The binder covers a surface of a bacterial acyl-CoA thioester hydrolase made up of a strand near the N-terminus, a helix with the loop that follows it, and the C-terminal helix and tail. The binder is a nanobody that meets this surface with both CDR and framework residues. Every binding outcome here comes from assessing the interface of a predicted structure, so structures and outcomes alike are computed, not measured.

Target sequence: MTDTSTDLPGLDDFPARSRDKLRYGDTDRQGHVNNAVFSTLLETGRVELLYPGDGTTMSDEGAAWVIVRIELDLVGEITWPGSVDIGTRVAKVGRSSVTMQQGLFQDGRAVARATTVIVQMDDKTRGSRPLSEELAERFRALQG

Starting nanobody: EVQLVESGGGLVQAGGSLRLSCVASGITLSNRALAWYRQPPGNERDWVATISPRGPTYADSVKGRFTVSRDNAKNTLYLQMNSLEPEDTATYYCWDYSERIWGQGTLVTVSS

Computed backbone of the complex, before any changes:
Amino acid sequence: MTDTSTDLPGLDDFPARSRDKLRYGDTDRQGHVNNAVFSTLLETGRVELLYPGDGTTMSDEGAAWVIVRIELDLVGEITWPGSVDIGTRVAKVGRSSVTMQQGLFQDGRAVARATTVIVQMDDKTRGSRPLSEELAERFRALQG
Amino acid sequence: EVQLVESGGGLVQAGGSLRLSCVASGITLSNRALAWYRQPPGNERDWVATISPRGPTYADSVKGRFTVSRDNAKNTLYLQMNSLEPEDTATYYCWDYSERIWGQGTLVTVSS
Repeated sequence: MTDTSTDLPGLDDFPARSRDKLRYGDTDRQGHVNNAVFSTLLETGRVELLYPGDGTTMSDEGAAWVIVRIELDLVGEITWPGSVDIGTRVAKVGRSSVTMQQGLFQDGRAVARATTVIVQMDDKTRGSRPLSEELAERFRALQG
Repeated sequence: EVQLVESGGGLVQAGGSLRLSCVASGITLSNRALAWYRQPPGNERDWVATISPRGPTYADSVKGRFTVSRDNAKNTLYLQMNSLEPEDTATYYCWDYSERIWGQGTLVTVSS
């Protein structure tokens, strides 16, 4: 695996983007941001894609999302103070699932990569539920 | 400052047509994922259409009647709405996924 940012997706390769400000409490005793915070930043990106604002949602009526898999590669350190840019894109649209790819960037430098699989679950039956064709098309528009 | 400004709404009879515009300033619209949403009175915003480098996609309720496009020279996103129905009555908003901003909206009223 190459360790250059030119071999990895850059922030501009992500159609959906978010930005989060770092808190002093996020740092460890050596002044580096704790690894657990990477997951919180990635969650911001996923939530902002799924809920664009003003009551809109990317879900079928009567359904909810469940995470079934997270893969996280830590590729650089995050330093305080500052902000982190978060890129989110759709890698795959399955029958009841969506695979998302994400990147975290500080000052243009990639610091993390993630792949997350979410599954649509029916609120009543609590079983997996196929995406409506319309919902699947909404996710396909955000493929990168 | 990044802004999106919608226009072109109004009152139209069922079966009629309107073209909505969304003019961007502070960003360039080329190569972005952009969307139209609409908010019927008293309801949540609903997705209408997305245009991205992969092309346009549409909600089932508008396929064949609405066309999304962009004019990069004018930095403008368009929604051509044909065969309008009273159920299309809503405030229409444009959305940019990368800056995460909405416009102010433009009201479309379709009377029977």

Numbering is sequential along each chain and follows no antibody scheme. Each variant makes one substitution in the current lead, the best nanobody so far, which at first is the starting design.

## Variant 1: R54K

Q: What happens when R54 in CDR2 becomes lysine?

A: R54K is predicted to impair binding. The arginine rests against target Q143, and lysine keeps that contact while also reaching target G144. Elsewhere, binder S98 loses its backbone hydrogen bond with target P15, so keeping the positive charge may not be enough to keep the nanobody seated as before.

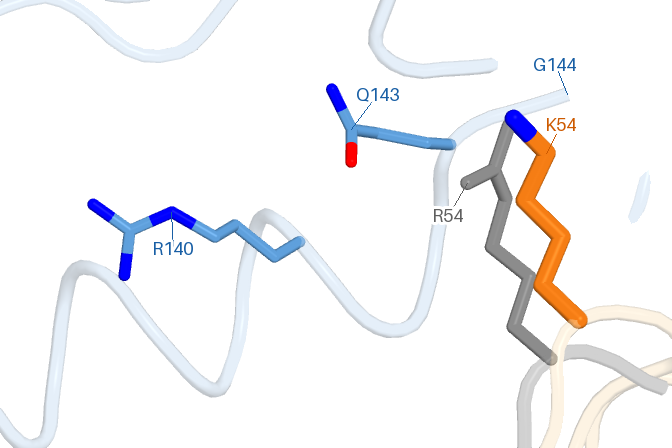
Close-up of R54K, with the old side chain in gray, the new one in orange, and target R140, Q143 and G144 in blue. These views use one predicted model apiece and draw its polar contacts as dashes; the description keeps to bonds found in a majority of the models.

## Variant 2: R100Q

Q: How does glutamine fare in place of R100 in CDR3?

A: R100Q brings a large predicted loss. The arginine lies against target R17 and E48, forming a salt bridge with E48 and a hydrogen bond to its backbone. The variant cannot be placed reliably on the target. Glutamine is shorter and uncharged, which makes the missing salt bridge a likely cause.

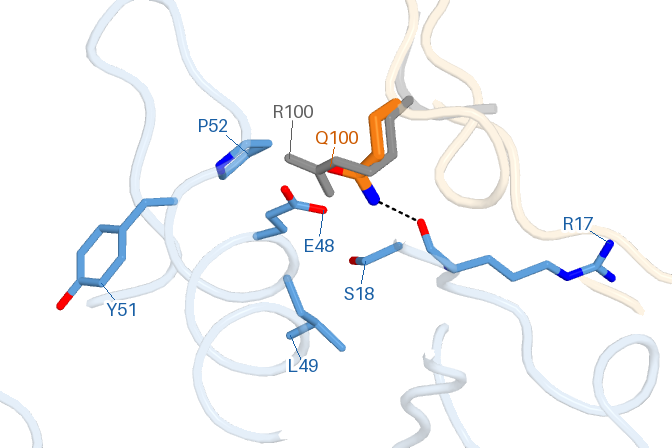
R100Q with nearby target residues, including R17, E48 and P52.

## Variant 3: S98E

Q: What does glutamate do at S98 in CDR3?

A: With S98E, computed binding goes down sharply. The serine sits against target R17, and its backbone hydrogen-bonds to that of target P15. Glutamate might seem a natural partner for R17, but the model settles on no dependable arrangement. There may be too little room for a long, charged side chain.

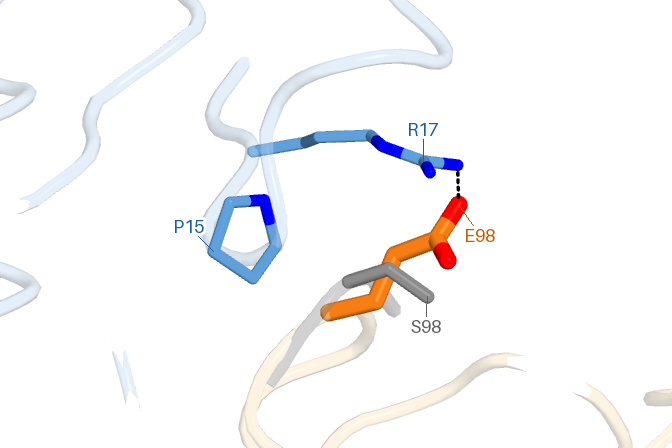
S98E beside target P15 and R17.

## Variant 4: A59L

Q: What follows from enlarging A59 in CDR2 to leucine?

A: A59L is predicted to be strongly deleterious. Alanine only grazes target E134. Leucine presses against it, but neighbouring binder D60 loses its backbone hydrogen bond to E134. Trading that bond for a nonpolar contact with a charged residue is probably a poor exchange.

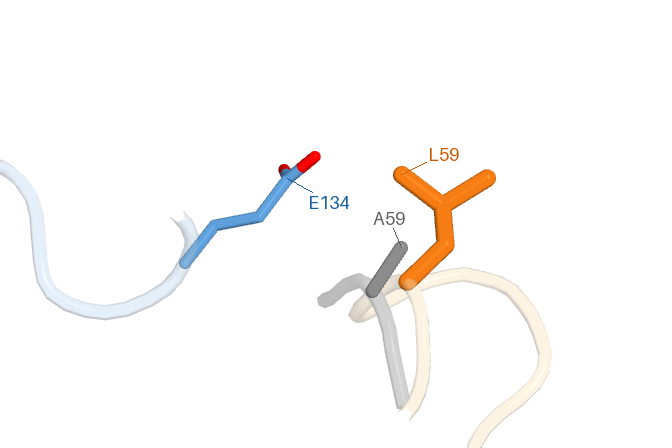
A59L beside target E134.

## Variant 5: Y97D

Q: What if Y97 in CDR3 becomes aspartate?

A: Y97D is predicted to impair binding severely. Tyrosine nestles against target A16 and L142 and makes a main-chain hydrogen bond with target R17. With aspartate, the binding geometry is uncertain. A small, charged group is presumably ill suited to the nonpolar patch that the ring covers.

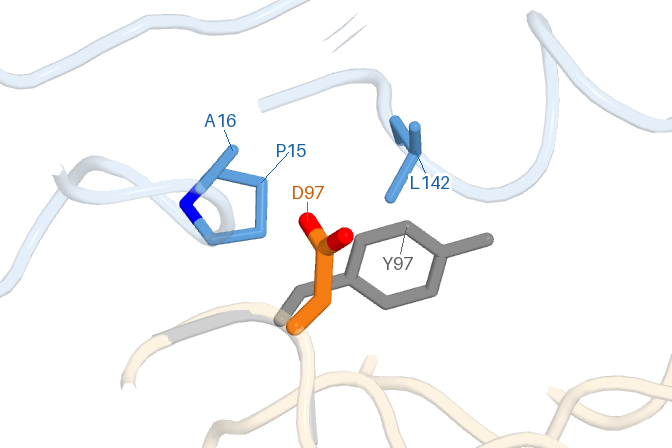
Y97D laid onto the earlier design's pose, with target P15, A16 and L142.

## Variant 6: S52M

Q: How does methionine compare with S52 in CDR2?

A: S52M gives a large predicted loss. Serine hydrogen-bonds to the backbone of target A141, whereas methionine reaches target P15, as binder A33 now does too. Meanwhile binder W47 and D60 lose their contacts with target E134, and binder R54 leaves target Q143. The longer side chain seems to shift the nanobody along the C-terminal helix.

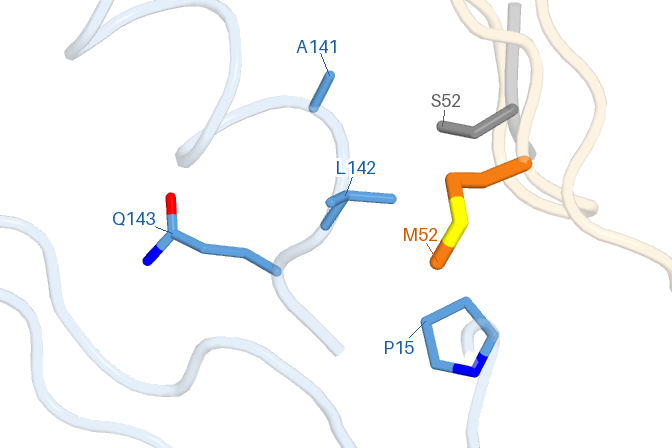
S52M among target P15, A141, L142 and Q143.

## Variant 7: A33V

Q: What follows from enlarging A33 in CDR1 to valine?

A: A33V brings a predicted gain and becomes the current lead. Alanine hardly reaches target P15 and L142, while valine fits against both, probably filling a small hydrophobic gap. Binder S52 gives up its hydrogen bond to target A141 and rests against that residue instead.

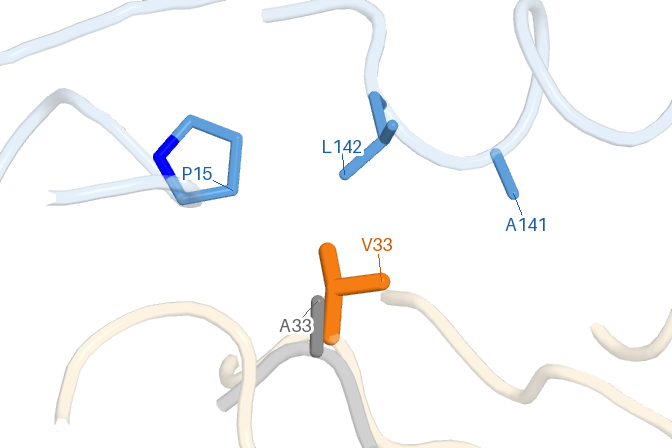
A33V with target P15, A141 and L142.

## Variant 8: S98A

Q: What does alanine do at S98 in CDR3?

A: S98A is predicted to improve binding, and it joins A33V in the current lead. Like serine, alanine makes the backbone hydrogen bond with target P15 and lies against target R17, so the contacts do not explain the gain. One possibility, consistent with S98E, is that this spot suits a small side chain with no polar group to bury.

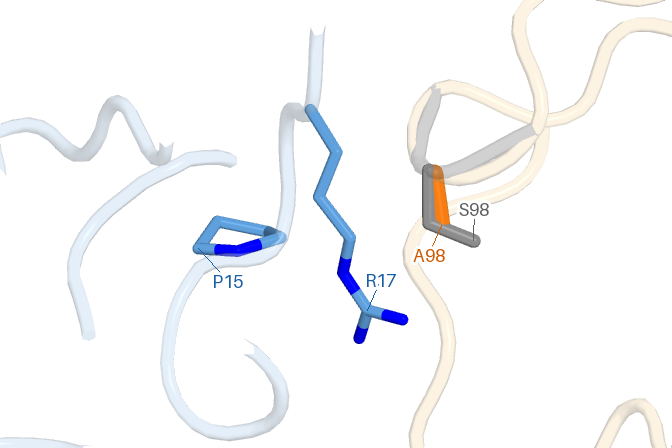
S98A beside target P15 and R17.

## Variant 9: S30E

Q: What happens when S30 in CDR1 becomes glutamate?

A: S30E is predicted to be roughly neutral and is not carried forward. Neither residue makes lasting contact with the target, so the added charge probably faces solvent.

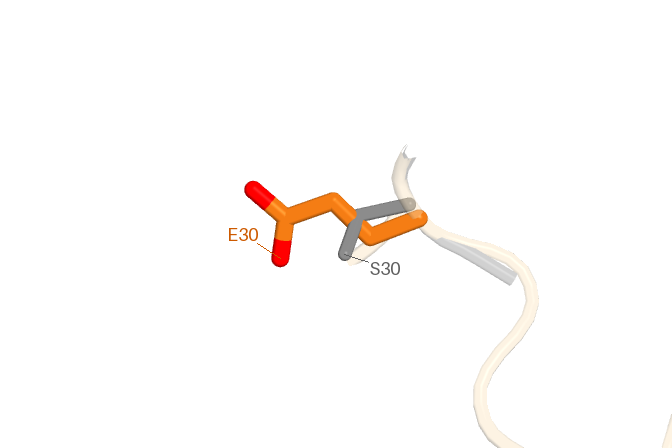
S30E, with no target residue close enough to be drawn.

## Variant 10: G55R

Q: How does arginine fare in place of G55 in CDR2?

A: Computed binding goes down with G55R. The glycine has no consistent target partner, and arginine adds a salt bridge with target E137, so the contacts alone do not account for the loss. An exposed salt bridge often contributes little, and the loop may depend on glycine's backbone freedom.

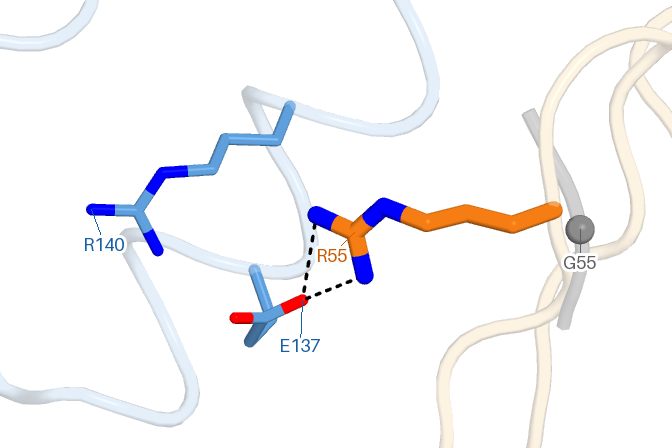
G55R with target E137 and R140.

## Variant 11: T50M

Q: How does methionine compare with T50 in CDR2?

A: T50M leaves computed binding about level, so the current lead keeps threonine. Threonine touches target A141, and methionine extends that contact to target R138 and L142. Binder R54 gains a hydrogen bond to the backbone of target R140, but binder E44 loses its contact with target G55. These changes may offset one another.

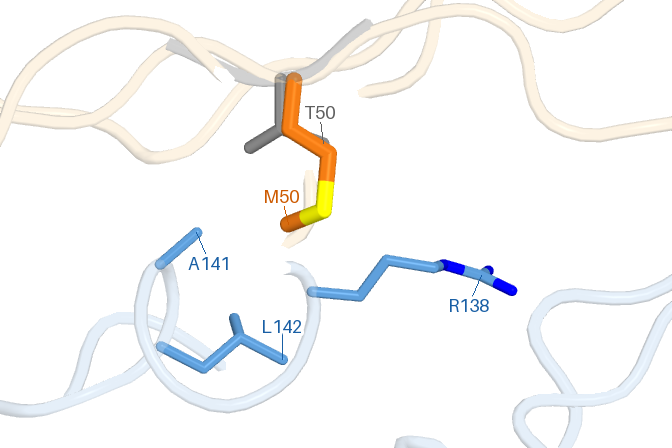
T50M with target R138, A141 and L142.

## Variant 12: Y97I

Q: What if Y97 in CDR3 becomes isoleucine?

A: Y97I is predicted to be deleterious. Isoleucine still meets target A16 and L142, but the main-chain hydrogen bond with target R17 disappears. Binder R100 also stops leaning on R17, and binder W102 loses a hydrogen bond to target D54. A nonpolar side chain appears to do part of the job, while tyrosine's shape may also hold CDR3 in position.

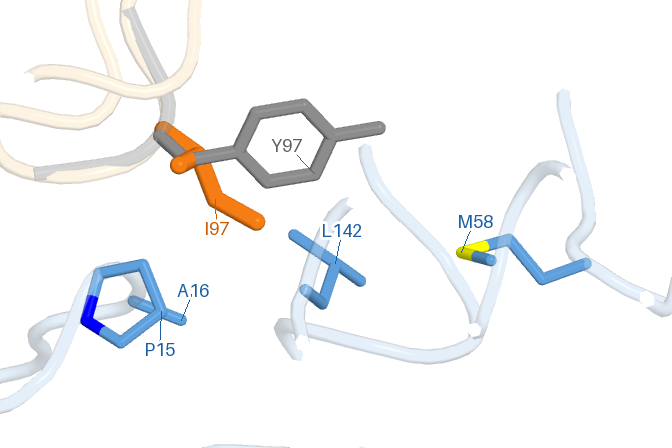
Y97I among target P15, A16, M58 and L142.

## Variant 13: R100N

Q: What does asparagine do at R100 in CDR3?

A: R100N sends computed binding steeply down, and no trustworthy placement emerges. Asparagine lacks the reach and charge with which arginine engages target R17 and E48. Together with R100Q, this suggests that a neutral amide cannot stand in for the salt bridge.

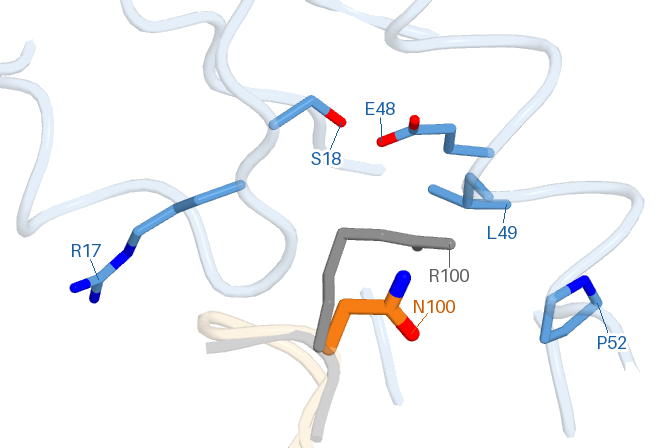
R100N laid onto the earlier design's pose, with target residues including R17, E48 and P52.

## Variant 14: V33F

Q: What follows from enlarging V33 in CDR1 to phenylalanine?

A: V33F causes a large predicted loss. The ring keeps valine's contacts with target P15 and L142 and adds target A141. However, binder S52 parts from A141, binder R54 from target Q143, and binder Y97 from target A16. The gap that valine seems to fill is probably too small for a ring, which then displaces its neighbours.

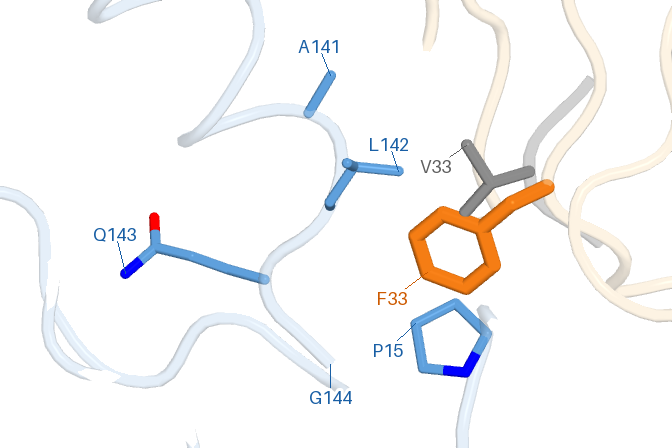
V33F with target residues including P15, A141 and L142.

## Variant 15: S52H

Q: What happens when S52 in CDR2 becomes histidine?

A: S52H is predicted to impair binding greatly. Serine's contact with target A141 gives way to a hydrogen bond between histidine and the backbone of target Q143, and binder R100 gains one to the backbone of target P52. Yet binder R54 comes away from Q143, as in S52M. The new bonds apparently do not repay the cost of the extra bulk.

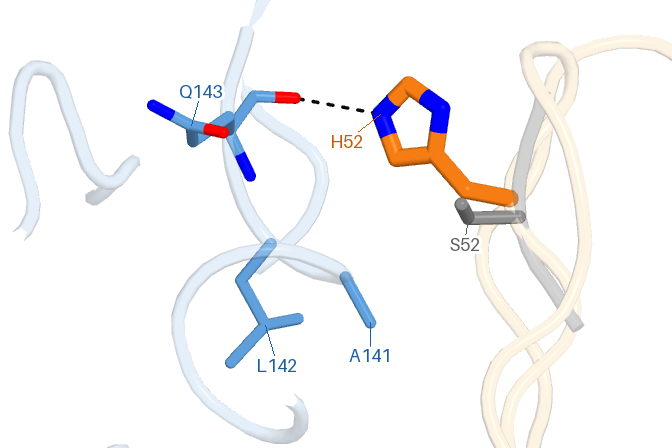
S52H with target A141, L142 and Q143.

## Variant 16: Y97Q

Q: How does glutamine fare in place of Y97 in CDR3?

A: Y97Q is predicted to be highly deleterious. Glutamine touches target A16 and hydrogen-bonds to the backbone of target R17, but lacks tyrosine's contact with target L142.

The wider interface rearranges. At target A141, binder S52 regains its hydrogen bond and binder T57 moves in as T50 moves off. Binder R100 bonds to the backbone of target Y51, binder E44 leaves target G55, and binder R32 is no longer near the like charge of target R17. Since isoleucine costs less than glutamine or aspartate, nonpolar cover for L142 probably matters.

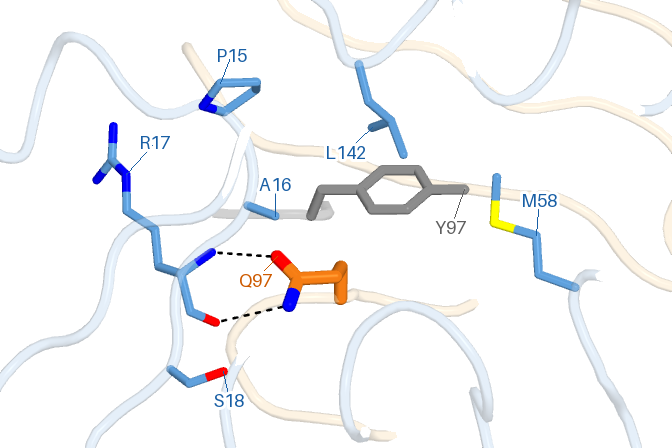
Y97Q with target residues including A16, R17 and L142.

## Variant 17: S52T

Q: How does threonine compare with S52 in CDR2?

A: S52T produces a large predicted loss. Threonine rests on target A141 just as serine does, but binder R54 again loses touch with target Q143. That modest change hardly explains the size of the loss, though it suggests that even an extra methyl group crowds this site.

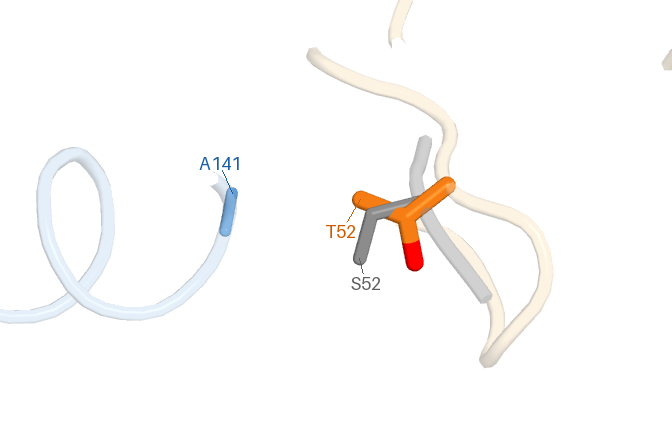
S52T beside target A141.

## Variant 18: S52R

Q: What does arginine do at S52 in CDR2?

A: Computed binding falls sharply with S52R, and the current lead stands. Serine tucks against target A141, while the arginine variant has no reliably modelled position on the target. Every replacement tried here is larger than serine, so limited space is the simplest reading.

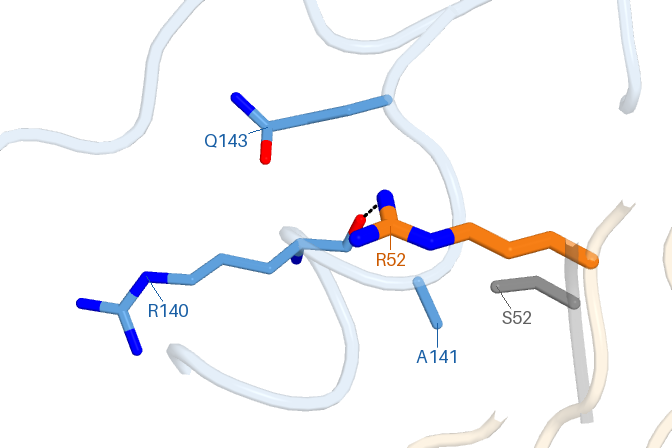
S52R with target R140, A141 and Q143.

## What the predictions favor

The best design overall carries A33V and S98A. It shows a large predicted gain over the starting nanobody, and its interface is modelled with confidence.

Final nanobody: EVQLVESGGGLVQAGGSLRLSCVASGITLSNRVLAWYRQPPGNERDWVATISPRGPTYADSVKGRFTVSRDNAKNTLYLQMNSLEPEDTATYYCWDYAERIWGQGTLVTVSS

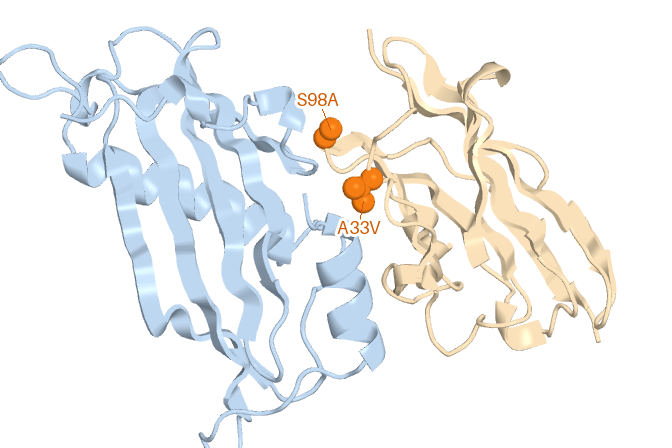
The whole final complex, with the target in pale blue, the binder in pale orange, and the side chains changed by A33V and S98A as orange spheres.

The predictions favor a binder that covers the nonpolar patch of target P15, A16 and L142 with closely fitting side chains: valine at binder position 33 and tyrosine at 97. They favor a small alanine at 98, with the backbones of 97 and 98 hydrogen-bonded to target R17 and P15. Arginine is preferred at 100, where it pairs with target E48, and a compact serine at 52, which leaves binder R54 against target Q143. Around this core, framework residues Y37, R45, W47 and D60 meet the target's loop and C-terminal helix, although no variant tests them.

The predictions disfavor extra bulk at binder positions 52 and 59, phenylalanine at 33, glutamate at 98, neutral amides at 100, and replacement of the ring at 97, especially by a polar side chain. Lysine at 54 and arginine at 55 carry smaller predicted penalties, while glutamate at 30 and methionine at 50 are tolerated. On this surface, an added contact is not enough to raise computed binding, and a snug fit that leaves neighbouring residues in place appears to count for more.